The target is a DNA-binding MarR family transcriptional regulator from Paenibacillus.

Target sequence: MQANARLLELPALFKCFMKKATQEWKETMEHDLSISQFRMLYALYAEGPGKSADLAELLGVTPGAVTGLADRLMQKRYVTRTRDGQDRRVALLAITDEGREFVEGVKNRQQDALETIFDRLDDEDIEHLCRIFTLLLDRPQQASQANARAANRGGRHTLNRE

Starting minibinder sequence: SFKVTARILRLFKLIRAISRRIFGPELEAAREEGDEEEVEELEEMLDFADFLVEVYEDEARRQ

Every structure and every effect on binding described here comes from computation, not from experiment.

What do A29R and E33Y do to the starting binder?

Result: Predicted binding is about the same. Neither helix 1 position keeps a steady contact with the target, before or after. Mutations carry forward only when a mutant ranks higher, so the starting design remains the running best.

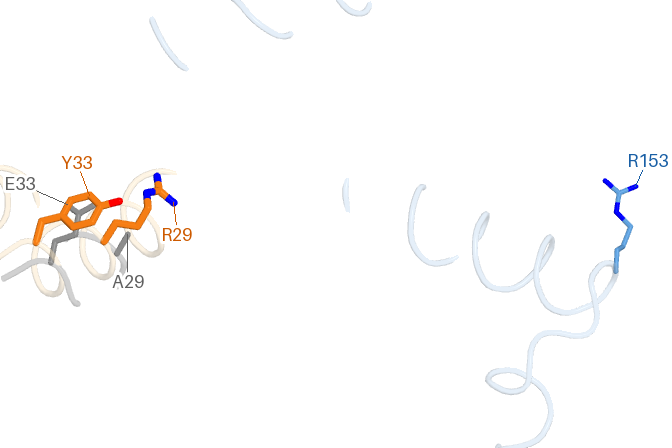
A29R and E33Y with target R153, showing old side chains in gray, new ones in orange and the target in blue. Dashes in these pictures mark polar contacts in a single prediction; only those that persist from model to model count as bonds in the text.

How does a mutant with V4R and E59K fare?

Result: It is predicted to stabilize the complex. Unlike valine, binder R4 reaches the target, forming a salt bridge with D123 and hydrogen bonds to the backbone of F118 and L121. In helix 2, E59K gives up a salt bridge with target K107. The arginine seems the likelier source of the gain, though it is not tested alone. Both mutations enter the running best.

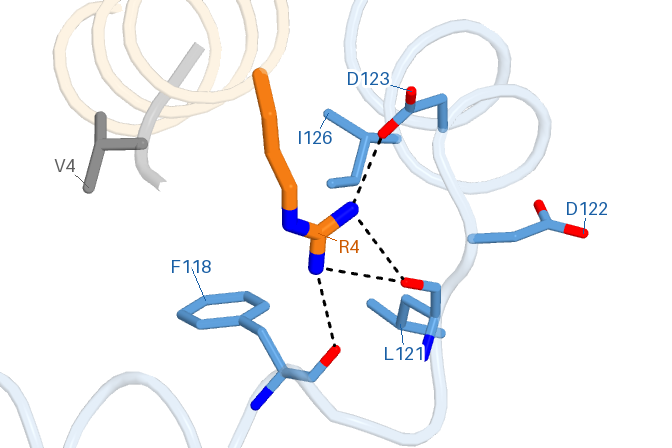
V4R with target F118, L121 and D123, the old binder overlaid on the new pose.

What follows from R4Q and E44V?

Result: The modelled interaction gets weaker. Binder Q4 loses all the arginine's contacts. In helix 2, V44 lies against target T22, K26 and I35 but cannot keep the salt bridge to K26. Either lost charge pair could contribute, and both mutations are dropped.

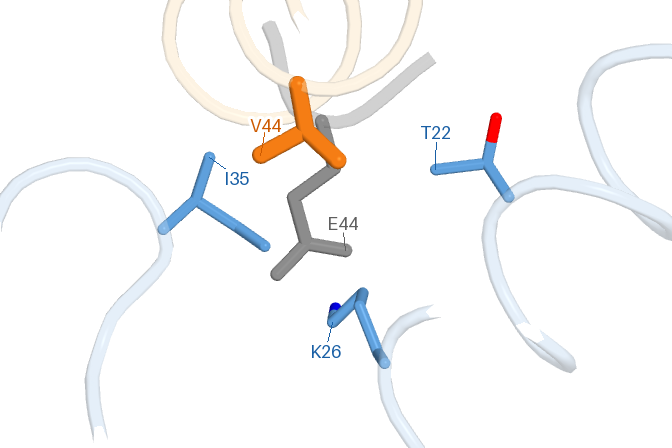
E44V with target T22, K26 and I35.

Where does a mutant with F23Y, E54D and R61G rank?

Result: It ranks lower than the running best. Binder F23 touches target F14, K15 and M18, whereas tyrosine keeps only K15, perhaps because its hydroxyl suits this greasy patch poorly. The shorter binder D54 trades a salt bridge with target R39 for contact with Y42. Position 61 has no steady contact either way, although glycine may loosen the helix.

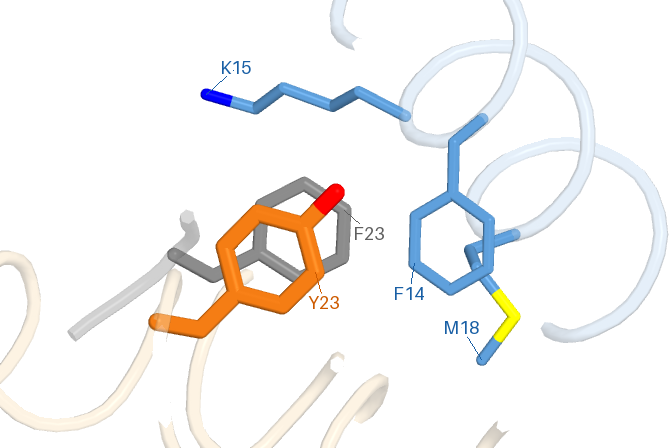
F23Y with target F14, K15 and M18.

What is the effect of I15L, E26L and E41D?

Result: The ranking hardly moves. Binder L15 sits against target F14, M18 and F133 just as isoleucine does, and binder D41 retains the salt bridge to target K19. E26L removes a salt bridge to target K15, which appears dispensable here.

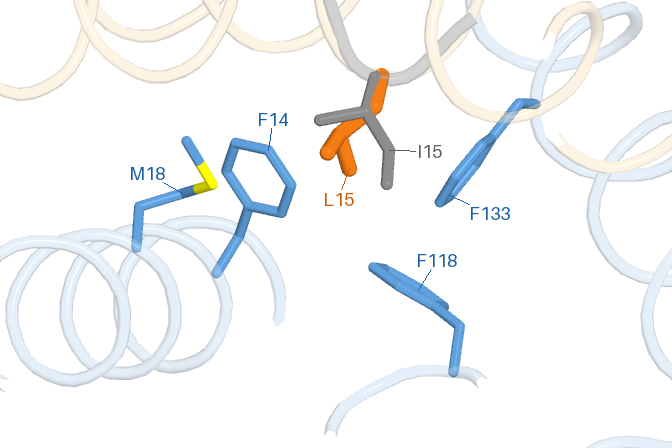
I15L among target F14, M18, F118 and F133.

What happens with F23E and M45S?

Result: The pair is predicted to diminish binding. Binder F23 and M45, one from each helix, together cover target F14, K15, M18 and K19. Their replacements only graze the target, and binder E38 loses its salt bridge to target K15. Swapping two large nonpolar side chains for polar ones probably leaves this patch poorly covered.

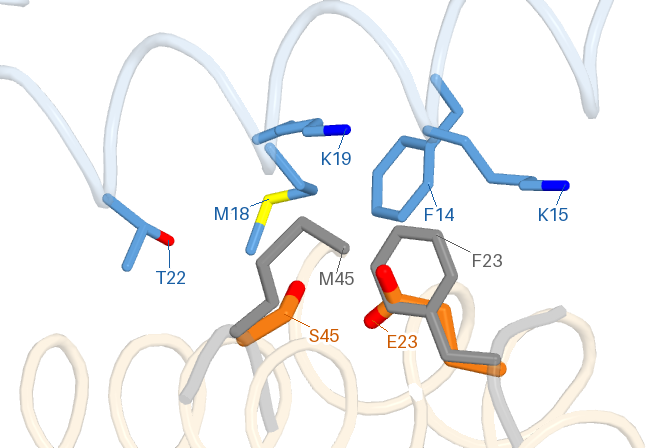
M45S and F23E with target F14, K15, M18, K19 and T22.

How does the complex respond to R10M and A49F?

Result: There is a large predicted loss. Binder M10 still touches target C130 but lacks the salt bridge to E127. In helix 2, where alanine only brushes target M18, phenylalanine presses against F17 and M18, and binder I15 loses its own contact with that methionine. The ring may crowd a tight space, though this mutant cannot separate the two mutations.

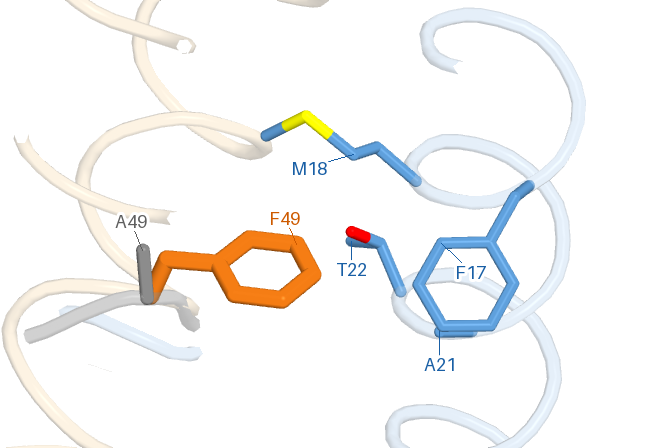
A49F with target F17, M18, A21 and T22.

What comes of combining L14S, R21L and E41D?

Result: The modelled interaction holds steady. Binder S14 keeps target F133 but loses C130, and binder L21 gives up a hydrogen bond to the backbone of target L137. Binder D41 again pairs with target K19. The contacts do not explain why these losses cost so little.

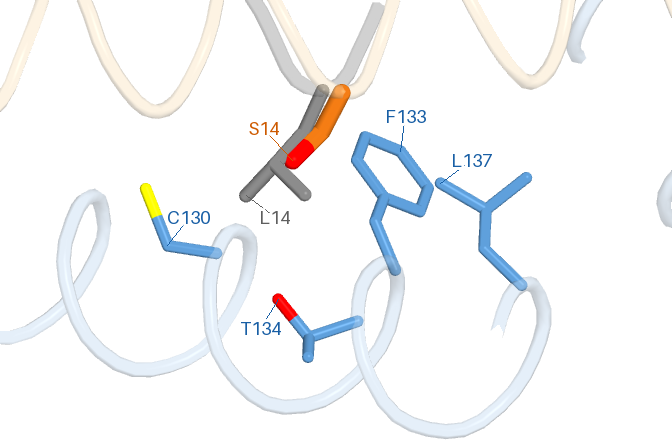
L14S with target C130, F133, T134 and L137.

How do M45I and D47N, both in helix 2, compare with the running best?

Result: They rank about level with it. Binder I45 still offers a nonpolar surface, now to target M18, K19 and T22. Binder N47 keeps a hydrogen bond to target S36 and replaces the salt bridge to R39 with another hydrogen bond. Binder E38 and E41 lose their salt bridges, suggesting that neither is essential.

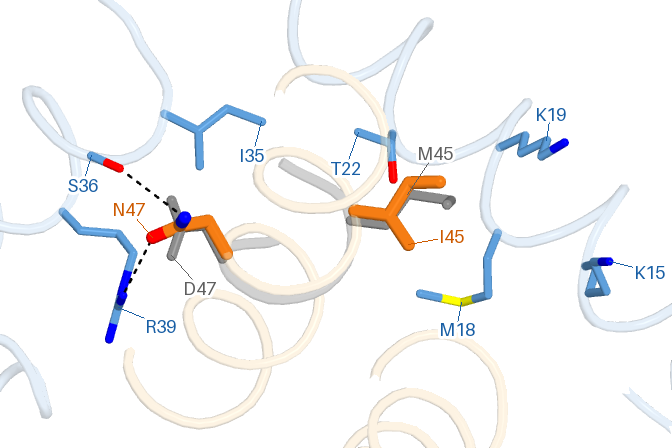
D47N and M45I with target M18, K19, T22, S36 and R39.

What do A17M and F23L change?

Result: Predicted binding stays much as it is. Binder M17 rests on target L137, as alanine does. Binder L23 keeps only target K15, just as tyrosine does, so losing the F14 and M18 contacts need not be costly. Nonpolar character may matter more at position 23 than a ring.

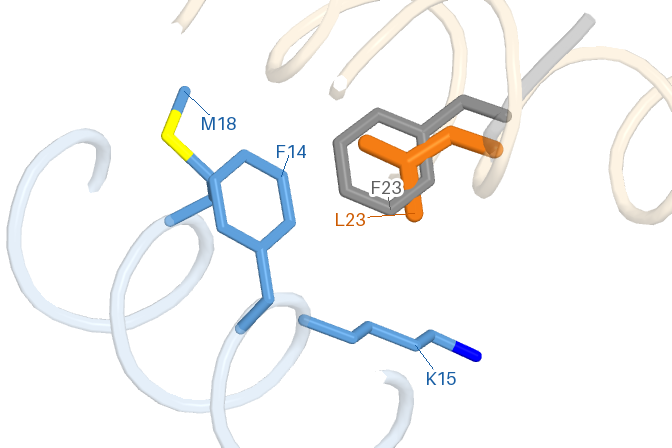
F23L with target F14, K15 and M18.

What about A17G with R21F?

Result: There is no clear predicted gain or loss. Binder G17 scarcely reaches target L137, while binder F21 loses both the packing and the hydrogen bond there and only skims target R139. This edge of the interface seems tolerant.

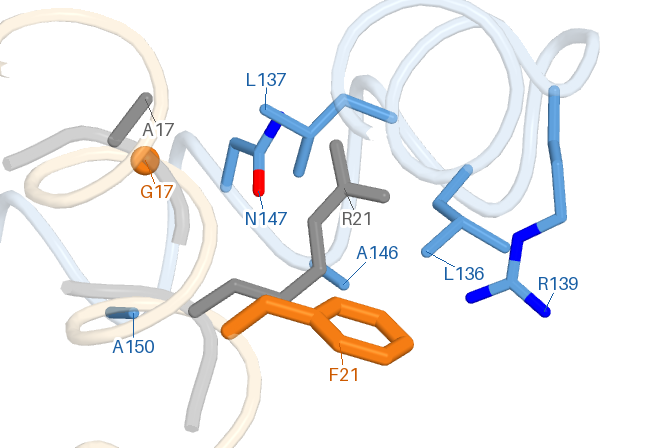
R21F and A17G with target L136, L137 and R139.

How does a mutant with I8E and L11F perform?

Result: It ranks alongside the running best. Binder F11 keeps target F118, I126, L129 and C130 but loses F133, and I8E removes only a glancing contact with target I126. Binder R4 also loses its hydrogen bonds to the target backbone, so the larger ring seems to fit without bringing a net benefit.

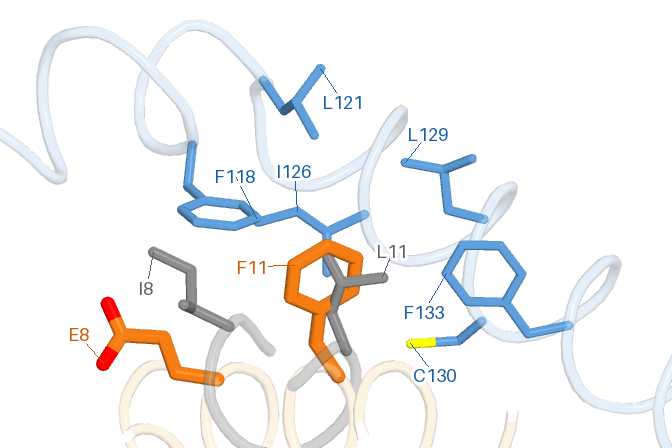
L11F and I8E with target F118, I126, L129, C130 and F133.

What is the outcome of R10K and I18W?

Result: The modelled complex is about as stable as before. Binder W18 adds target L136 to the existing contacts with F14, F133 and L137. Binder K10 loses the salt bridge to target E127, as methionine does, which points toward A49F as the cause of the earlier large loss.

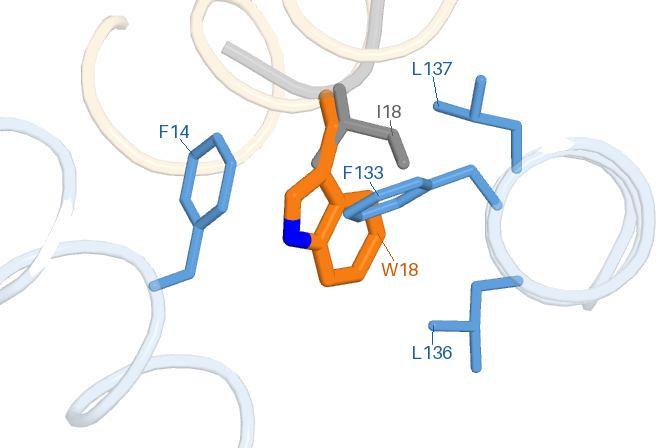
I18W with target F14, F133, L136 and L137.

Where do L14I and E38T leave the design?

Result: Its rank is essentially unchanged. Binder I14 preserves the nonpolar contacts with target C130 and F133. Binder T38 no longer reaches target K15, another sign that this salt bridge is optional.

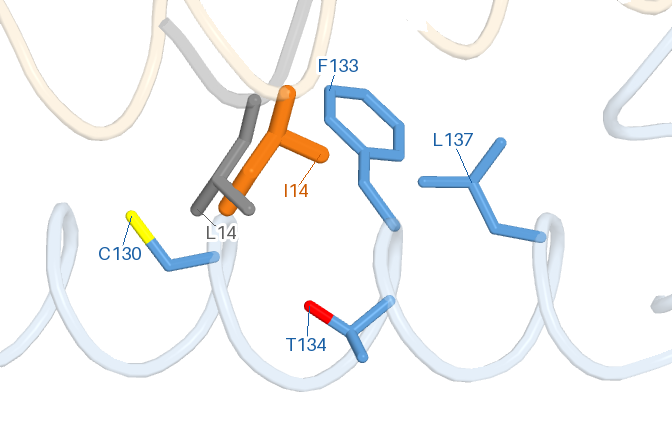
L14I with target C130, F133, T134 and L137.

What happens when I8E, I22L and F51L come together?

Result: They are predicted to boost binding. Binder L22 settles against target P11 and F14, where isoleucine only brushes F14. Binder L51 keeps target W25, F38 and R39 while exchanging Y42 for I35, and binder F48 regains target M18. Binder E8 sits near the like charge of target D119, so a better fit of the leucines is the more plausible explanation, though neither is tested alone. All three mutations join the running best.

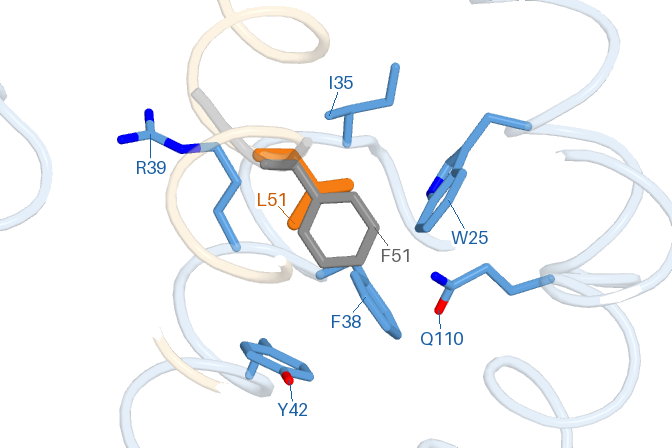
F51L with target W25, I35, F38, R39 and Y42.

What do I18M and F48Y do to this running best?

Result: The modelled interaction is about equally strong. Methionine at binder position 18 keeps target F14, F133 and L137 and, like tryptophan, adds L136. Binder Y48 holds target A21, T22 and W25 but loses target M18, so small changes may cancel.

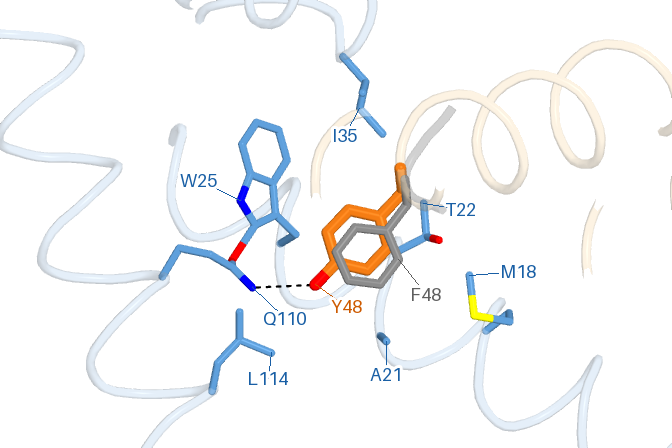
F48Y with target M18, A21, T22 and W25.

How do E44D and Y56W fare?

Result: They make little difference to predicted binding. Binder D44 maintains the salt bridge to target K26, and binder W56 lies on target L114 as tyrosine does. Each mutation preserves the chemistry of its site, which probably explains the tie.

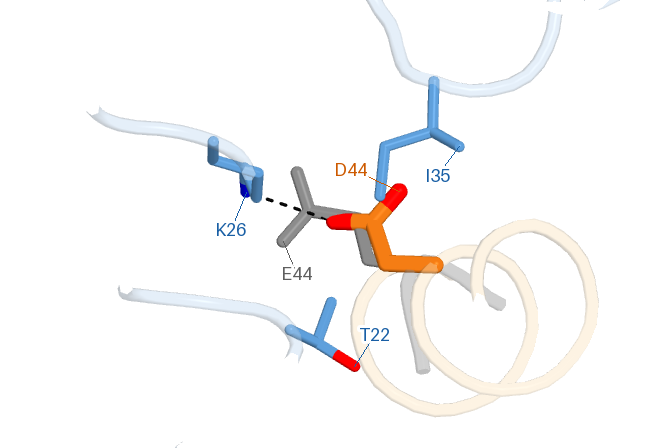
E44D with target T22, K26 and I35.

What if E44D is paired with F48Y?

Result: This mutant ranks about even with the running best. Binder D44 again pairs with target K26, and binder Y48 again loses target M18. Target L114 now meets binder L52 instead of Y56, with no evident net effect.

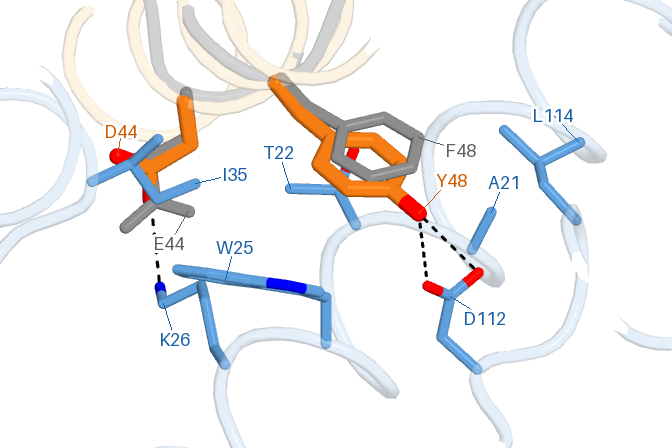
F48Y and E44D with target A21, T22, W25, K26 and I35.

What is the effect of R10S, L14D and E54Q?

Result: Predicted binding is roughly unchanged. Binder S10 loses the salt bridge to target E127. Binder D14 leaves target C130 but touches F133 and L137 and hydrogen-bonds to T134. Target R39 loses its salt bridges to binder positions 47 and 54, yet hydrogen-bonds to binder Q54. The new polar contacts may offset the lost charge pairs.

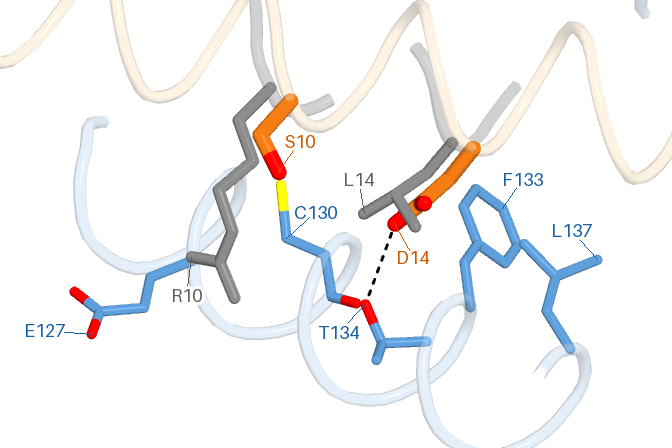
L14D and R10S with target E127, C130, F133, T134 and L137.

The best design overall carries V4R, I8E, I22L, F51L and E59K. It ranks higher than the start, and its interface is predicted with confidence.

Final sequence: SFKRTARELRLFKLIRAISRRLFGPELEAAREEGDEEEVEELEEMLDFADLLVEVYEDKARRQ

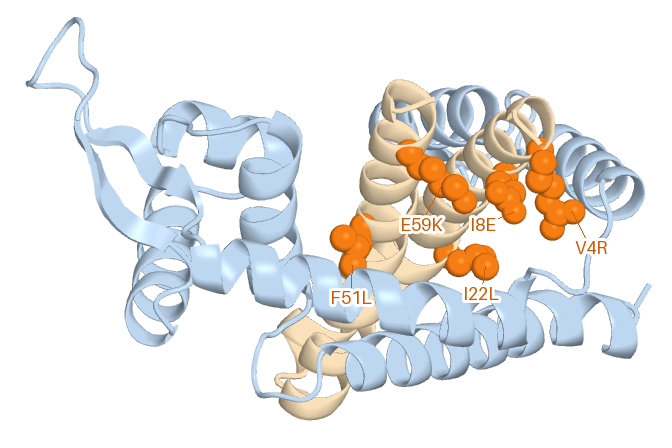
The final complex, with the target in pale blue, the binder in pale orange and the mutated side chains as orange spheres.

Against this target, the predictions favor two helices with a broad nonpolar face. On helix 1, binder L11, I15 and I18 cover the patch around target C130, F133 and L137, while binder L22 and F23 meet target P11, F14 and M18. On helix 2, binder M45, F48 and L51 cover target M18, W25, I35 and F38. Similar hydrophobic side chains are generally tolerated along this face, and leucines at 22 and 51 accompany a predicted gain.

Around that face, the predictions favor arginine at binder position 4 for target D123 and the nearby backbone, an acid at 44 for target K26, and acids or amides at 47 and 54 long enough to reach target R39. Salt bridges from binder positions 10, 26, 38 and 41 appear less important. Judging from mutations made only in combination, the predictions favor keeping position 49 small, avoiding polar replacements at 23 and 45, and not removing the charges at 4 and 44 together.